Designing a minibinder for ribosomal silencing factor RsfS

The target is ribosomal silencing factor RsfS from Campylobacterota, possibly a single domain of it.

Target sequence: MQERIDNIVKILDDKKADFIETFDMQNKDYFVKFVVIATTMGERHALSLLDDLKTNLKNKGEEFLNIESSEEWTAIDLGDILIHLMSENYRQKYNIEDFLKTLNKDNKF

Starting binder: MSEEELEKAFEKGLKKENKLANQIIKMTRVMGKLPGKFALVDIRIALKRLEKKFPNDKEVQEFVEIVKEYLDEKEKEVDEEEKKKKNN

Computed backbone of the complex, before any changes:
């Protein structure tokens, strides 16, 4: 797992995605094991990152179960890893980090 | 459209036996507690997995539709609030 996450982060960082964060959702009763979030400068940047992810990760045996793409948000489903590529505006608007942190607190029941 | 209708969908029998449906219920309840926050995409992805896994299950399909409607309403609320800020 960590090797896969490190590879994803490297691809995103090499192509200059900003504020790359990873969330370990293992043992949190979530439908994926890890979530990776990165900020993109726009749709063209996000699509370029998606192409690099497809090329590198498919070569390493990853399966792309679903890709949702819009002007300001691209979500990539690898089965046990979700990748979110978001504009800064959308990242602030939806604040996925707070949602994931809140889920982690509820698991302490 | 209402929180009452959402809870009614949760009661219709997807609770115990369907792990993914229960995860969706938990995520939807947590999202509803957060001020102006929507993990809409993660919930929509989970709904697509559930729908694909049980394509001929009427109870699953009804549950998916009700949750989708709730998410659509929440997304409209965010979009309308942003239009207000731009017009002010």
């Amino acid at each position: 797992m960590q090797e896969r996450i490190d590879n994803i982060v490297k691809i995103l960082d090499d192509k200059k995605a900003d504020f790359i964060e990873t969330f370990d959702m293992q043992n949190k009763d979530y439908f994926v094991k890890f979530v990776v979030i990165a900020t993109t400068m726009g749709e063209r940047h996000a699509l370029s990152l998606l192409d690099d992810l497809k090329t590198n990760l498919k070569n390493k045996g990853e399966e792309f179960l679903n890709i949702e793409s819009s002007e300001e948000w691209t979500a990539i489903d690898l089965g046990d890893i979700l990748i979110h590529l978001m504009s800064e505006n959308y990242r602030q608007k939806y604040n996925i980090e707070d949602f994931l942190k809140t889920l982690n607190k509820d698991n302490k029941f | 459209m209402s929180e009452e209708e959402l809870e009614k969908a949760f009661e219709k029998g997807l609770k115990k036996e369907n792990k993914l449906a229960n995860q969706i219920i938990k995520m939807t309840r947590v999202m509803g507690k957060l001020p102006g926050k929507f993990a809409l995409v993660d919930i929509r992805i989970a709904l697509k997995r559930l729908e694909k896994k049980f394509p001929n299950d009427k109870e699953v399909q009804e549950f998916v539709e009700i949750v989708k409607e709730y998410l659509d309403e929440k997304e409209k609320e965010v979009d309308e609030e942003e239009k207000k800020k731009k017009n002010n």

All structures and binding effects described here are computed predictions, and none has been measured.

1. What happens when the starting binder, our first parent, takes L34->F in the loop after helix 2 and V41->Y in helix 3? Predicted binding stays about the same. F34 keeps target T102 but loses F99, while Y41 stays against target W73 and trades H84 for Y90 and Y94. The larger rings seem to redistribute the packing without improving it, and the parent is kept.

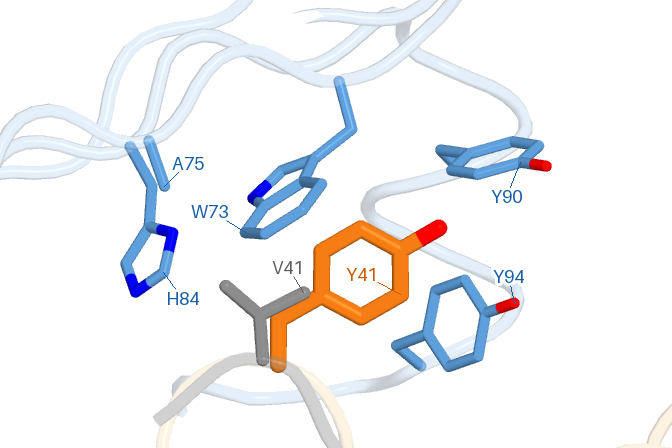
V41->Y near target W73, H84, Y90 and Y94, with the old side chain in gray, the new one in orange and target residues in blue. Each close-up shows one of several predicted models, with close polar atoms joined by dashes; the discussion ignores those that don't recur across predictions.

2. How does the binder fare with R49->N in helix 3 and V78->E in helix 4? The pair is predicted to be harmless, but is not adopted. Binder R49 forms a salt bridge with target D77 and hydrogen bonds to the backbone of F31 and G79. The shorter N49 bonds to target N66 and D77, and binder K52 gains bonds to target N66 and the L65 backbone, which may compensate. Binder position 78 has no lasting contact either way.

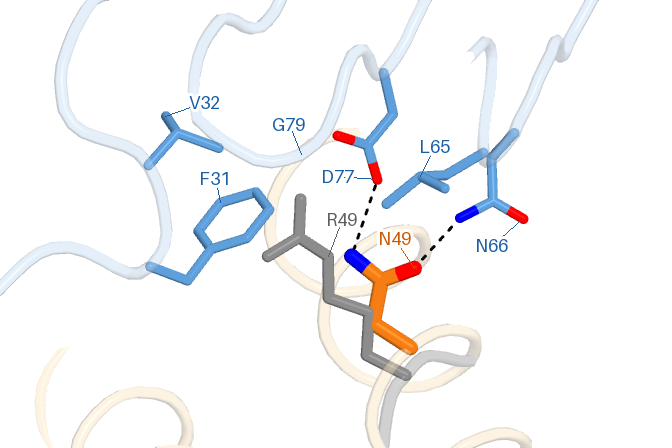
R49->N beside target F31, N66, D77 and G79.

3. What about L20->F in helix 2 with K48->Y and R49->A in helix 3? This mutant is predicted to bind far worse and is dropped. In the parent, binder L20 only grazes target F31, while K48 and R49 pair with target E68 and D77. Removing both positive charges opposite this acidic patch is a plausible cause, but the mutant cannot be placed reliably, so its contacts are unknown.

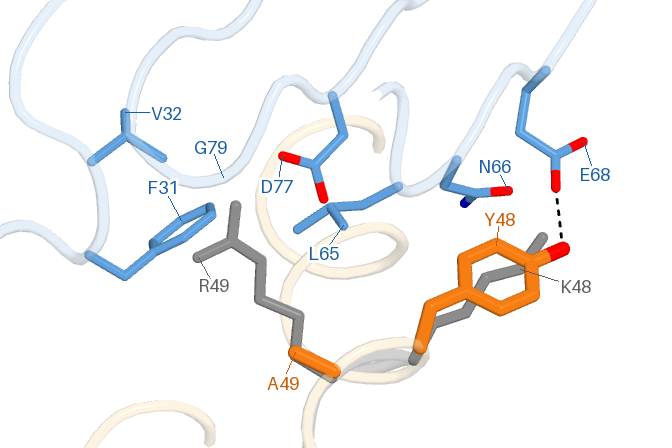
R49->A and K48->Y with target F31, E68, D77 and G79.

4. Do D42->T and R49->Y, both in helix 3, shift the prediction? The mutant comes out far behind, with no dependable binding position, and the parent stays. Binder D42 hydrogen bonds to target Y30 and H84 in the parent. Threonine may fail to reproduce those bonds, and tyrosine lacks the charge with which R49 meets target D77. Either change could be responsible.

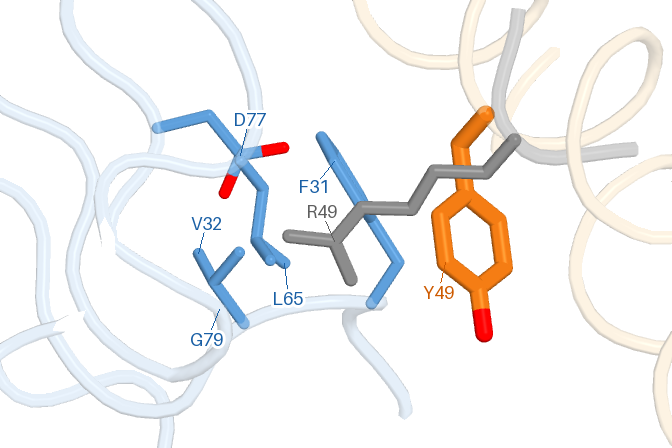
R49->Y laid onto the parent's pose, near target F31, D77 and G79.

5. What follows from K26->D in helix 2 with I45->F and K48->R in helix 3? Predicted binding hardly moves, so the parent remains. Binder F45 keeps target F31 and L82 and also reaches N66, E68, A75 and D77, while R48 preserves the salt bridge to target E68. Binder D26, however, gives up the lysine's contact with target L103 and puts a negative charge near target D29. Gains and losses may cancel.

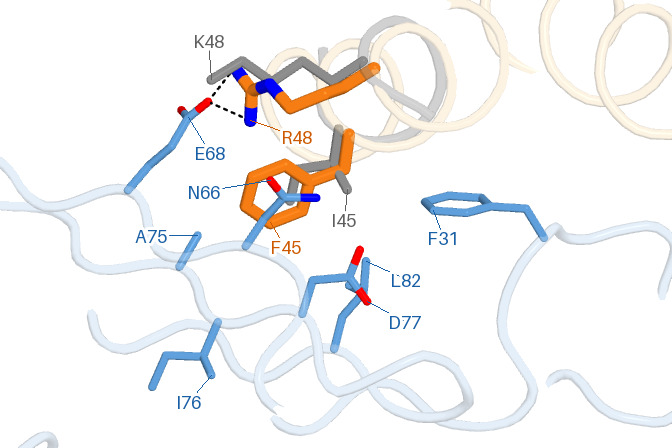
I45->F and K48->R among target F31, E68, D77 and L82.

6. How does the binder respond to F38->M in the loop, L40->S in helix 3 and E82->D in helix 4? The changes are predicted to be harmless, and none is carried forward. Binder M38 still rests on target Y94, and D82 still pairs with target K93. Binder S40 loses Y94 and L34 loses target T102, suggesting that these contacts are dispensable in this parent.

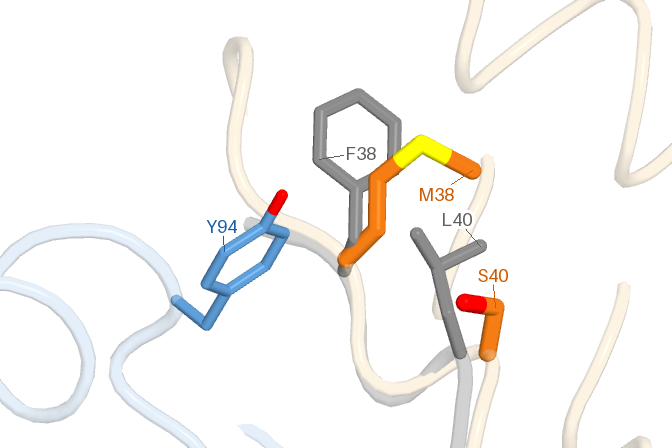
F38->M and L40->S next to target Y94.

7. And if the loop takes F38->H while helix 4 takes E82->M? The prediction is level with the parent, which stays. Binder position 38 moves from target Y94 to N95 and F99, and position 82 replaces its salt bridge to target K93 with simple packing. Neither original interaction looks essential when another contact takes its place.

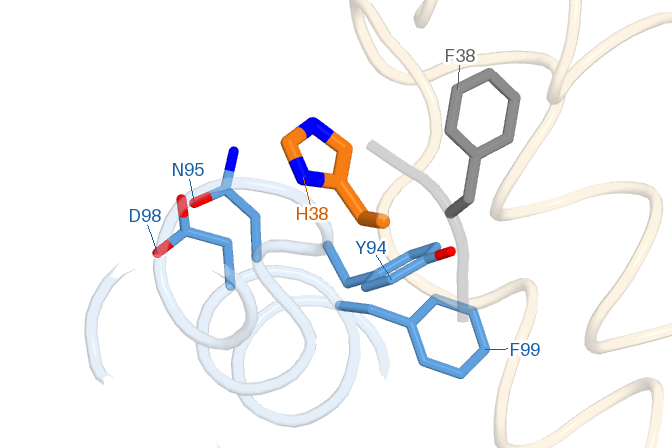
F38->H with target Y94, N95, D98 and F99.

8. What do the neighboring helix 3 changes I45->L and A46->F do? They are predicted to weaken binding greatly and are discarded. In the parent, both binder residues lie against target F31, and I45 also touches target L82. A phenyl ring may not fit where alanine's methyl group sits, though no trustworthy complex emerges and the leucine could contribute too.

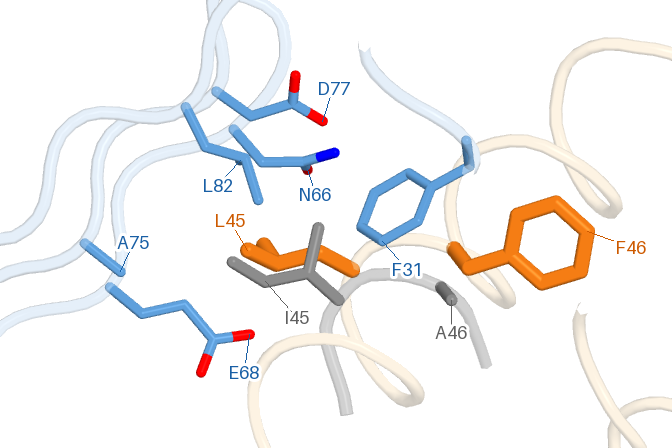
I45->L and A46->F near target F31 and L82.

9. Where do K33->E in helix 2, F38->S in the loop and V41->P in helix 3 lead? The mutant comes out ahead in the prediction and becomes the parent. Where F38 leaned on target Y94, binder S38 makes a backbone-to-backbone hydrogen bond with it, and also touches target F99 and bonds to its backbone. Binder P41 keeps target W73 and exchanges H84 for Y94 and I96. Binder E33 has no stable contact, K52 gains target N66, E75 gains target Y94, and L34 loses target F99 and T102. The loop may settle more favorably, but no single change can be credited.

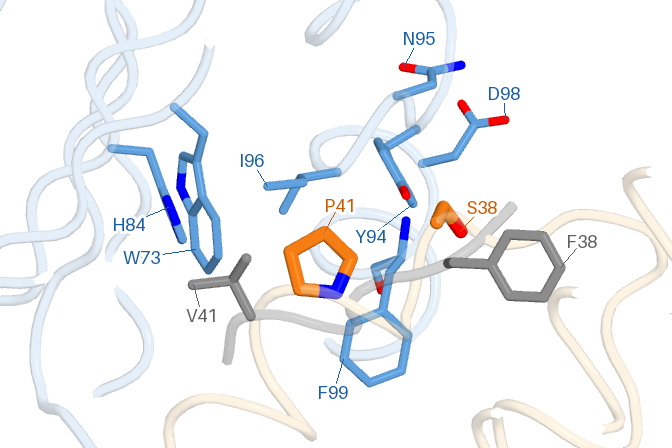
F38->S and V41->P among target W73, Y94, I96 and F99.

10. What is the effect of Q23->L in helix 2 with D42->Y and I45->K in helix 3? The set is predicted to be very harmful and is rejected. Binder Q23 had bonded to target D29 and the Y30 backbone, D42 to target Y30 and H84, and I45 had nestled among target F31, W73, A75 and L82. The mutant's placement is uncertain, but losing those polar partners while charging a hydrophobic position is probably a poor match.

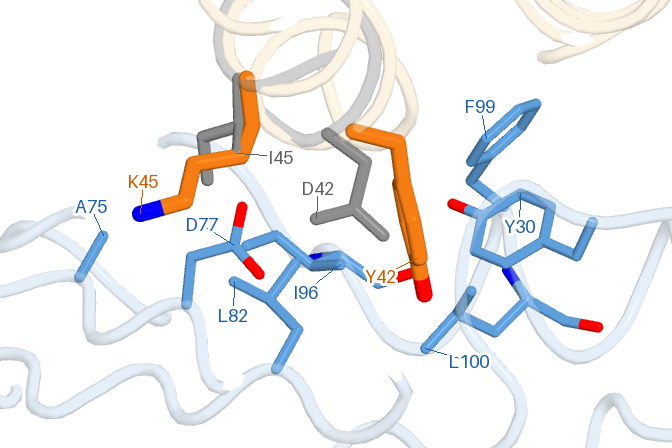
D42->Y and I45->K laid onto the parent's pose, near target Y30, D77, L82 and F99.

11. How do V30->A in helix 2 and L40->A in helix 3 turn out? The mutant is predicted to bind worse, and the parent stands. Binder V30 reaches target F99, L103 and F109, whereas A30 reaches only F99. Binder A40 still touches target Y94. Despite gains elsewhere, including binder D79 pairing with target K93, binder S38 loses target F99 and K52 loses target N66. Thinner hydrophobic packing is a likely cost.

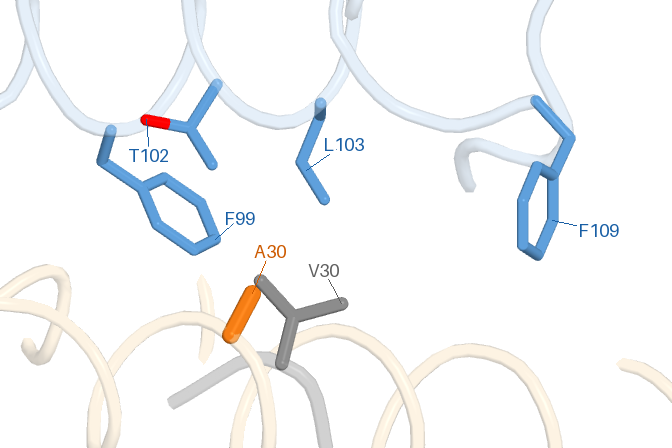
V30->A facing target F99, T102, L103 and F109.

12. What if helix 3 takes I45->V and A46->I? This pair comes out behind in the prediction and is not kept. Binder V45 holds target F31, W73 and L82 but swaps A75 for D77, and I46 touches target F31 as alanine did. Binder Q23 rearranges its contacts along target D29 to F31. As in mutant 8, extra bulk at position 46 may disturb the fit, though the contacts show no clear cause.

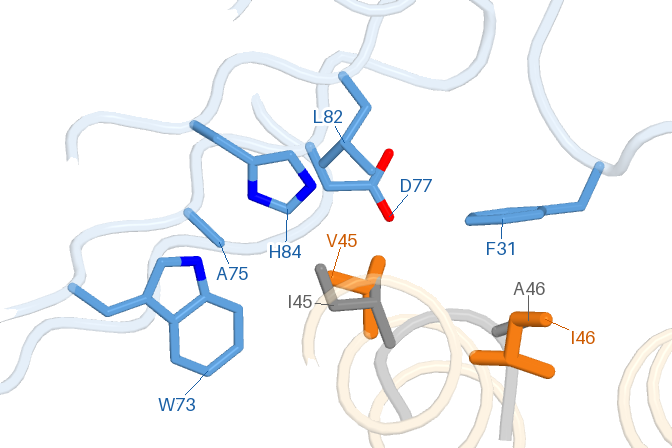
I45->V and A46->I with target F31, W73, D77 and L82.

13. What comes of P41->I and D42->Q, early in helix 3? Together they are predicted to strengthen binding, and the mutant becomes the parent. Binder I41 meets the same target W73, Y94 and I96 as proline. Binder Q42 retains the hydrogen bonds to target Y30 and H84, while its packing moves from Y30 and F31 to I96 and F99. The longer, neutral amide may suit a site that is both polar and greasy, and isoleucine may favor the helix. Binder L34 regains target F99, while S38 loses its bond there and E75 leaves target Y94.

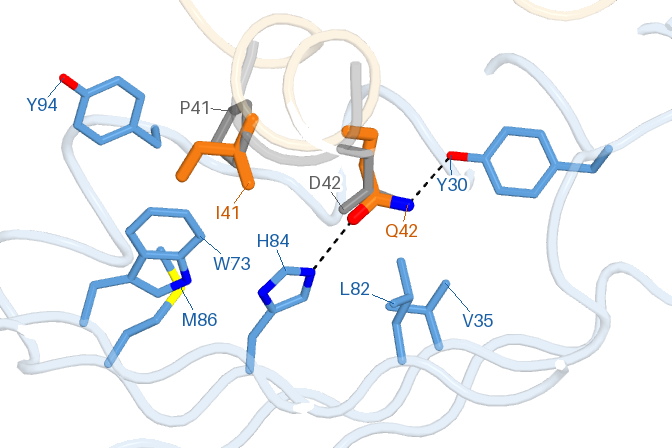
D42->Q and P41->I among target Y30, W73, H84 and Y94.

14. Do K19->E in helix 2 and R44->W in helix 3 make a difference? They are predicted to weaken binding sharply and are left behind. Binder K19 only brushes target D29, but E19 sets a like charge beside it. Binder R44 has no persistent contact, and W44 just skims target E68. Repulsion may contribute, although such marginal contacts do not fully explain so large a drop.

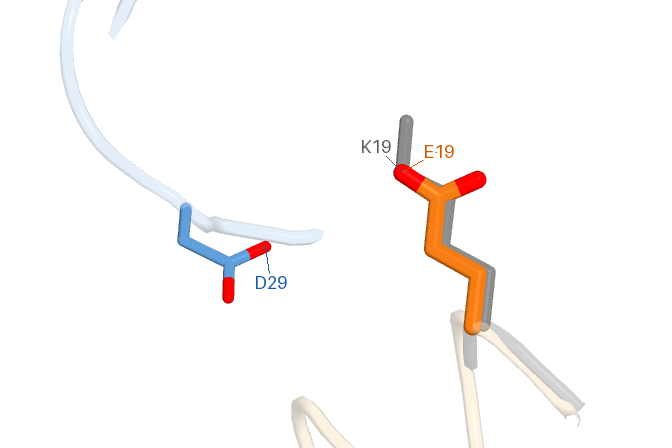
K19->E beside target D29.

15. How about G13->A in helix 1 and A39->G in the loop? The pair is predicted to be helpful, and both changes enter the parent. Binder position 13 makes no regular target contact, and G39 only grazes target Y94 and F99, where A39 rested on F99. Binder L40 now meets target Y94 and I43 meets F99, while S38 leaves both to bond with the target N95 backbone. Alanine may steady helix 1 and glycine may let the loop adjust, but their effects cannot be separated.

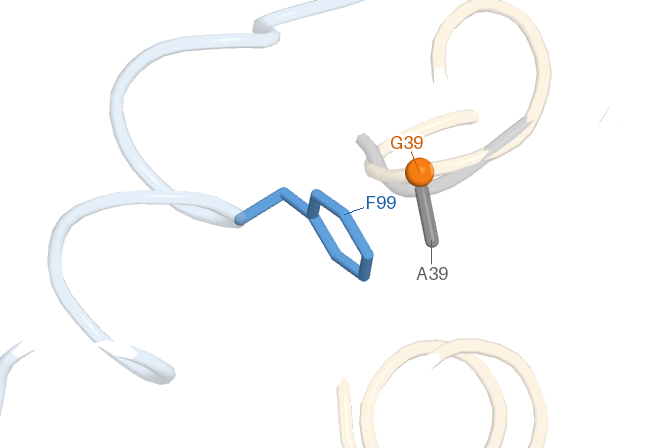
A39->G next to target F99.

16. What happens if I41->P and Q42->D restore the earlier helix 3 residues? The mutant is predicted to bind worse, so I41 and Q42 stay. Binder P41 keeps the same partners, and D42 still bonds to target Y30 and H84 but lies against Y30 and F31 instead of I96 and F99. Binder L20 loses target F31 and S38 loses target N95, although other contacts form. This supports mutant 13 and suggests that those hydrogen bonds alone do not decide the fit.

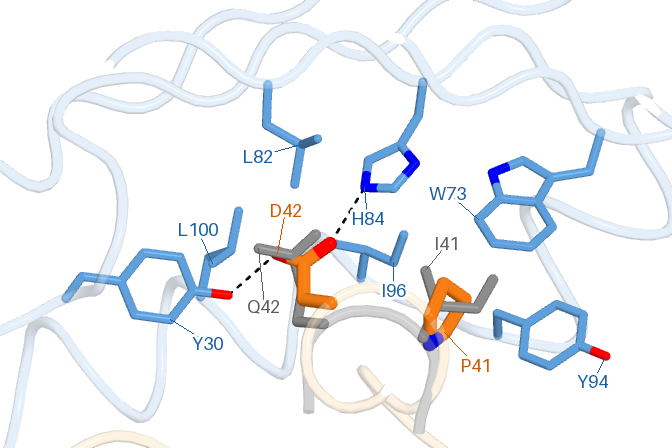
Q42->D and I41->P with target Y30, W73, H84 and I96.

17. How does this parent take L34->F in the loop with D79->N in helix 4? The mutant falls far behind in the prediction and is set aside. Binder F34 keeps target F99 and T102 and adds D98, while position 79 has no firm contact before or after. Binder L40 and I43 lose target Y94 and F99, respectively. Since L34->F was tolerated in mutant 1, the cost may depend on the remodelled loop or come from D79->N.

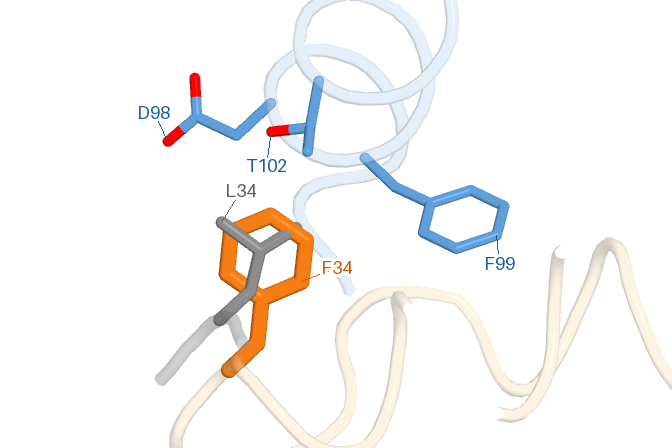
L34->F near target D98, F99 and T102.

18. What results from S38->F in the loop and Q42->D in helix 3? Predicted binding is much weaker, and the parent is unchanged. Binder F38 lies against target N95 and D98, without serine's hydrogen bond to the N95 backbone. Binder D42 keeps its bonds to target Y30 and H84 but again loses I96 and F99. Both losses may matter, as neither change is tested alone.

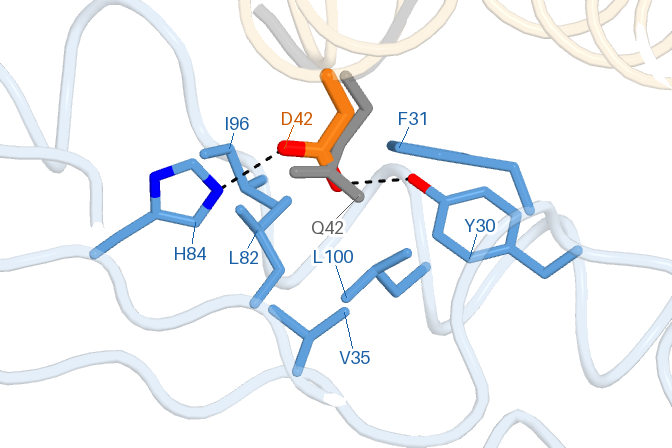
Q42->D among target Y30, F31, H84 and I96.

19. What do L20->Q in helix 2 and I43->L in helix 3 bring? They are predicted to be very harmful and are not adopted. Polar Q20 gives up the binder leucine's contact with target F31, and L43 no longer reaches target F99. Binder Q23, S38 and I41 also lose target F31, N95 and I96, respectively. Both hydrophobicity and side-chain shape may help hold the wider interface in place.

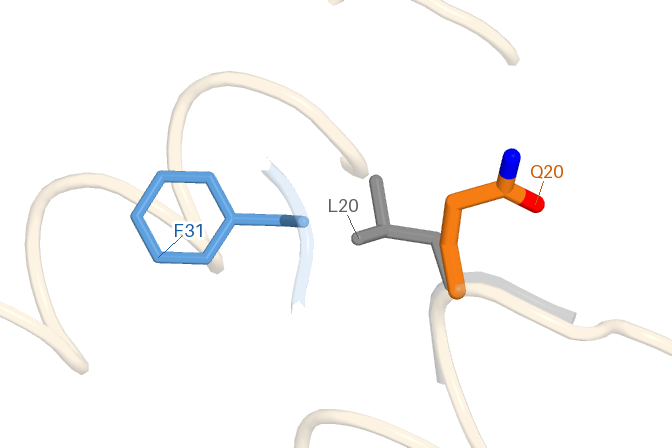
L20->Q beside target F31.

The best design overall is mutant 15, which is predicted to bind far better than the start. It carries G13->A, K33->E, F38->S, A39->G, V41->I and D42->Q.

Final binder: MSEEELEKAFEKALKKENKLANQIIKMTRVMGELPGKSGLIQIRIALKRLEKKFPNDKEVQEFVEIVKEYLDEKEKEVDEEEKKKKNN

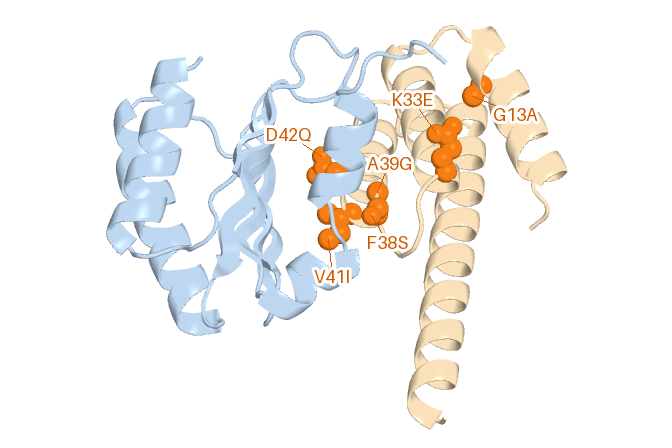
The final complex, with the target in pale blue, the binder in pale orange and side chains that differ from the start as orange spheres.

For this target, the predictions favor hydrophobic side chains of moderate size over its aromatic and aliphatic surface. Binder L20, M27, I45 and a small A46 gather around target F31. Binder M27, V30, L34 and I43 cover target F99, while L40 and I41 meet target Y94, with I41 also reaching W73 and I96.

They also favor well-placed polar groups: binder Q42 bonding to target Y30 and H84 while touching I96 and F99, binder Q23 bonding to target D29 and the Y30 backbone, and positive K48 and R49 opposite target E68 and D77. In the binder loop, the small S38 and G39 accompany the best predicted fit, with serine bonding to the target backbone.

The predictions argue against removing both positive charges at binder positions 48 and 49, enlarging position 46, trimming position 30, making position 20 polar, charging position 45 or returning to aspartate at 42. An acid near target D29 also deserves caution. Because every mutant combines changes, these preferences for single positions remain inferences.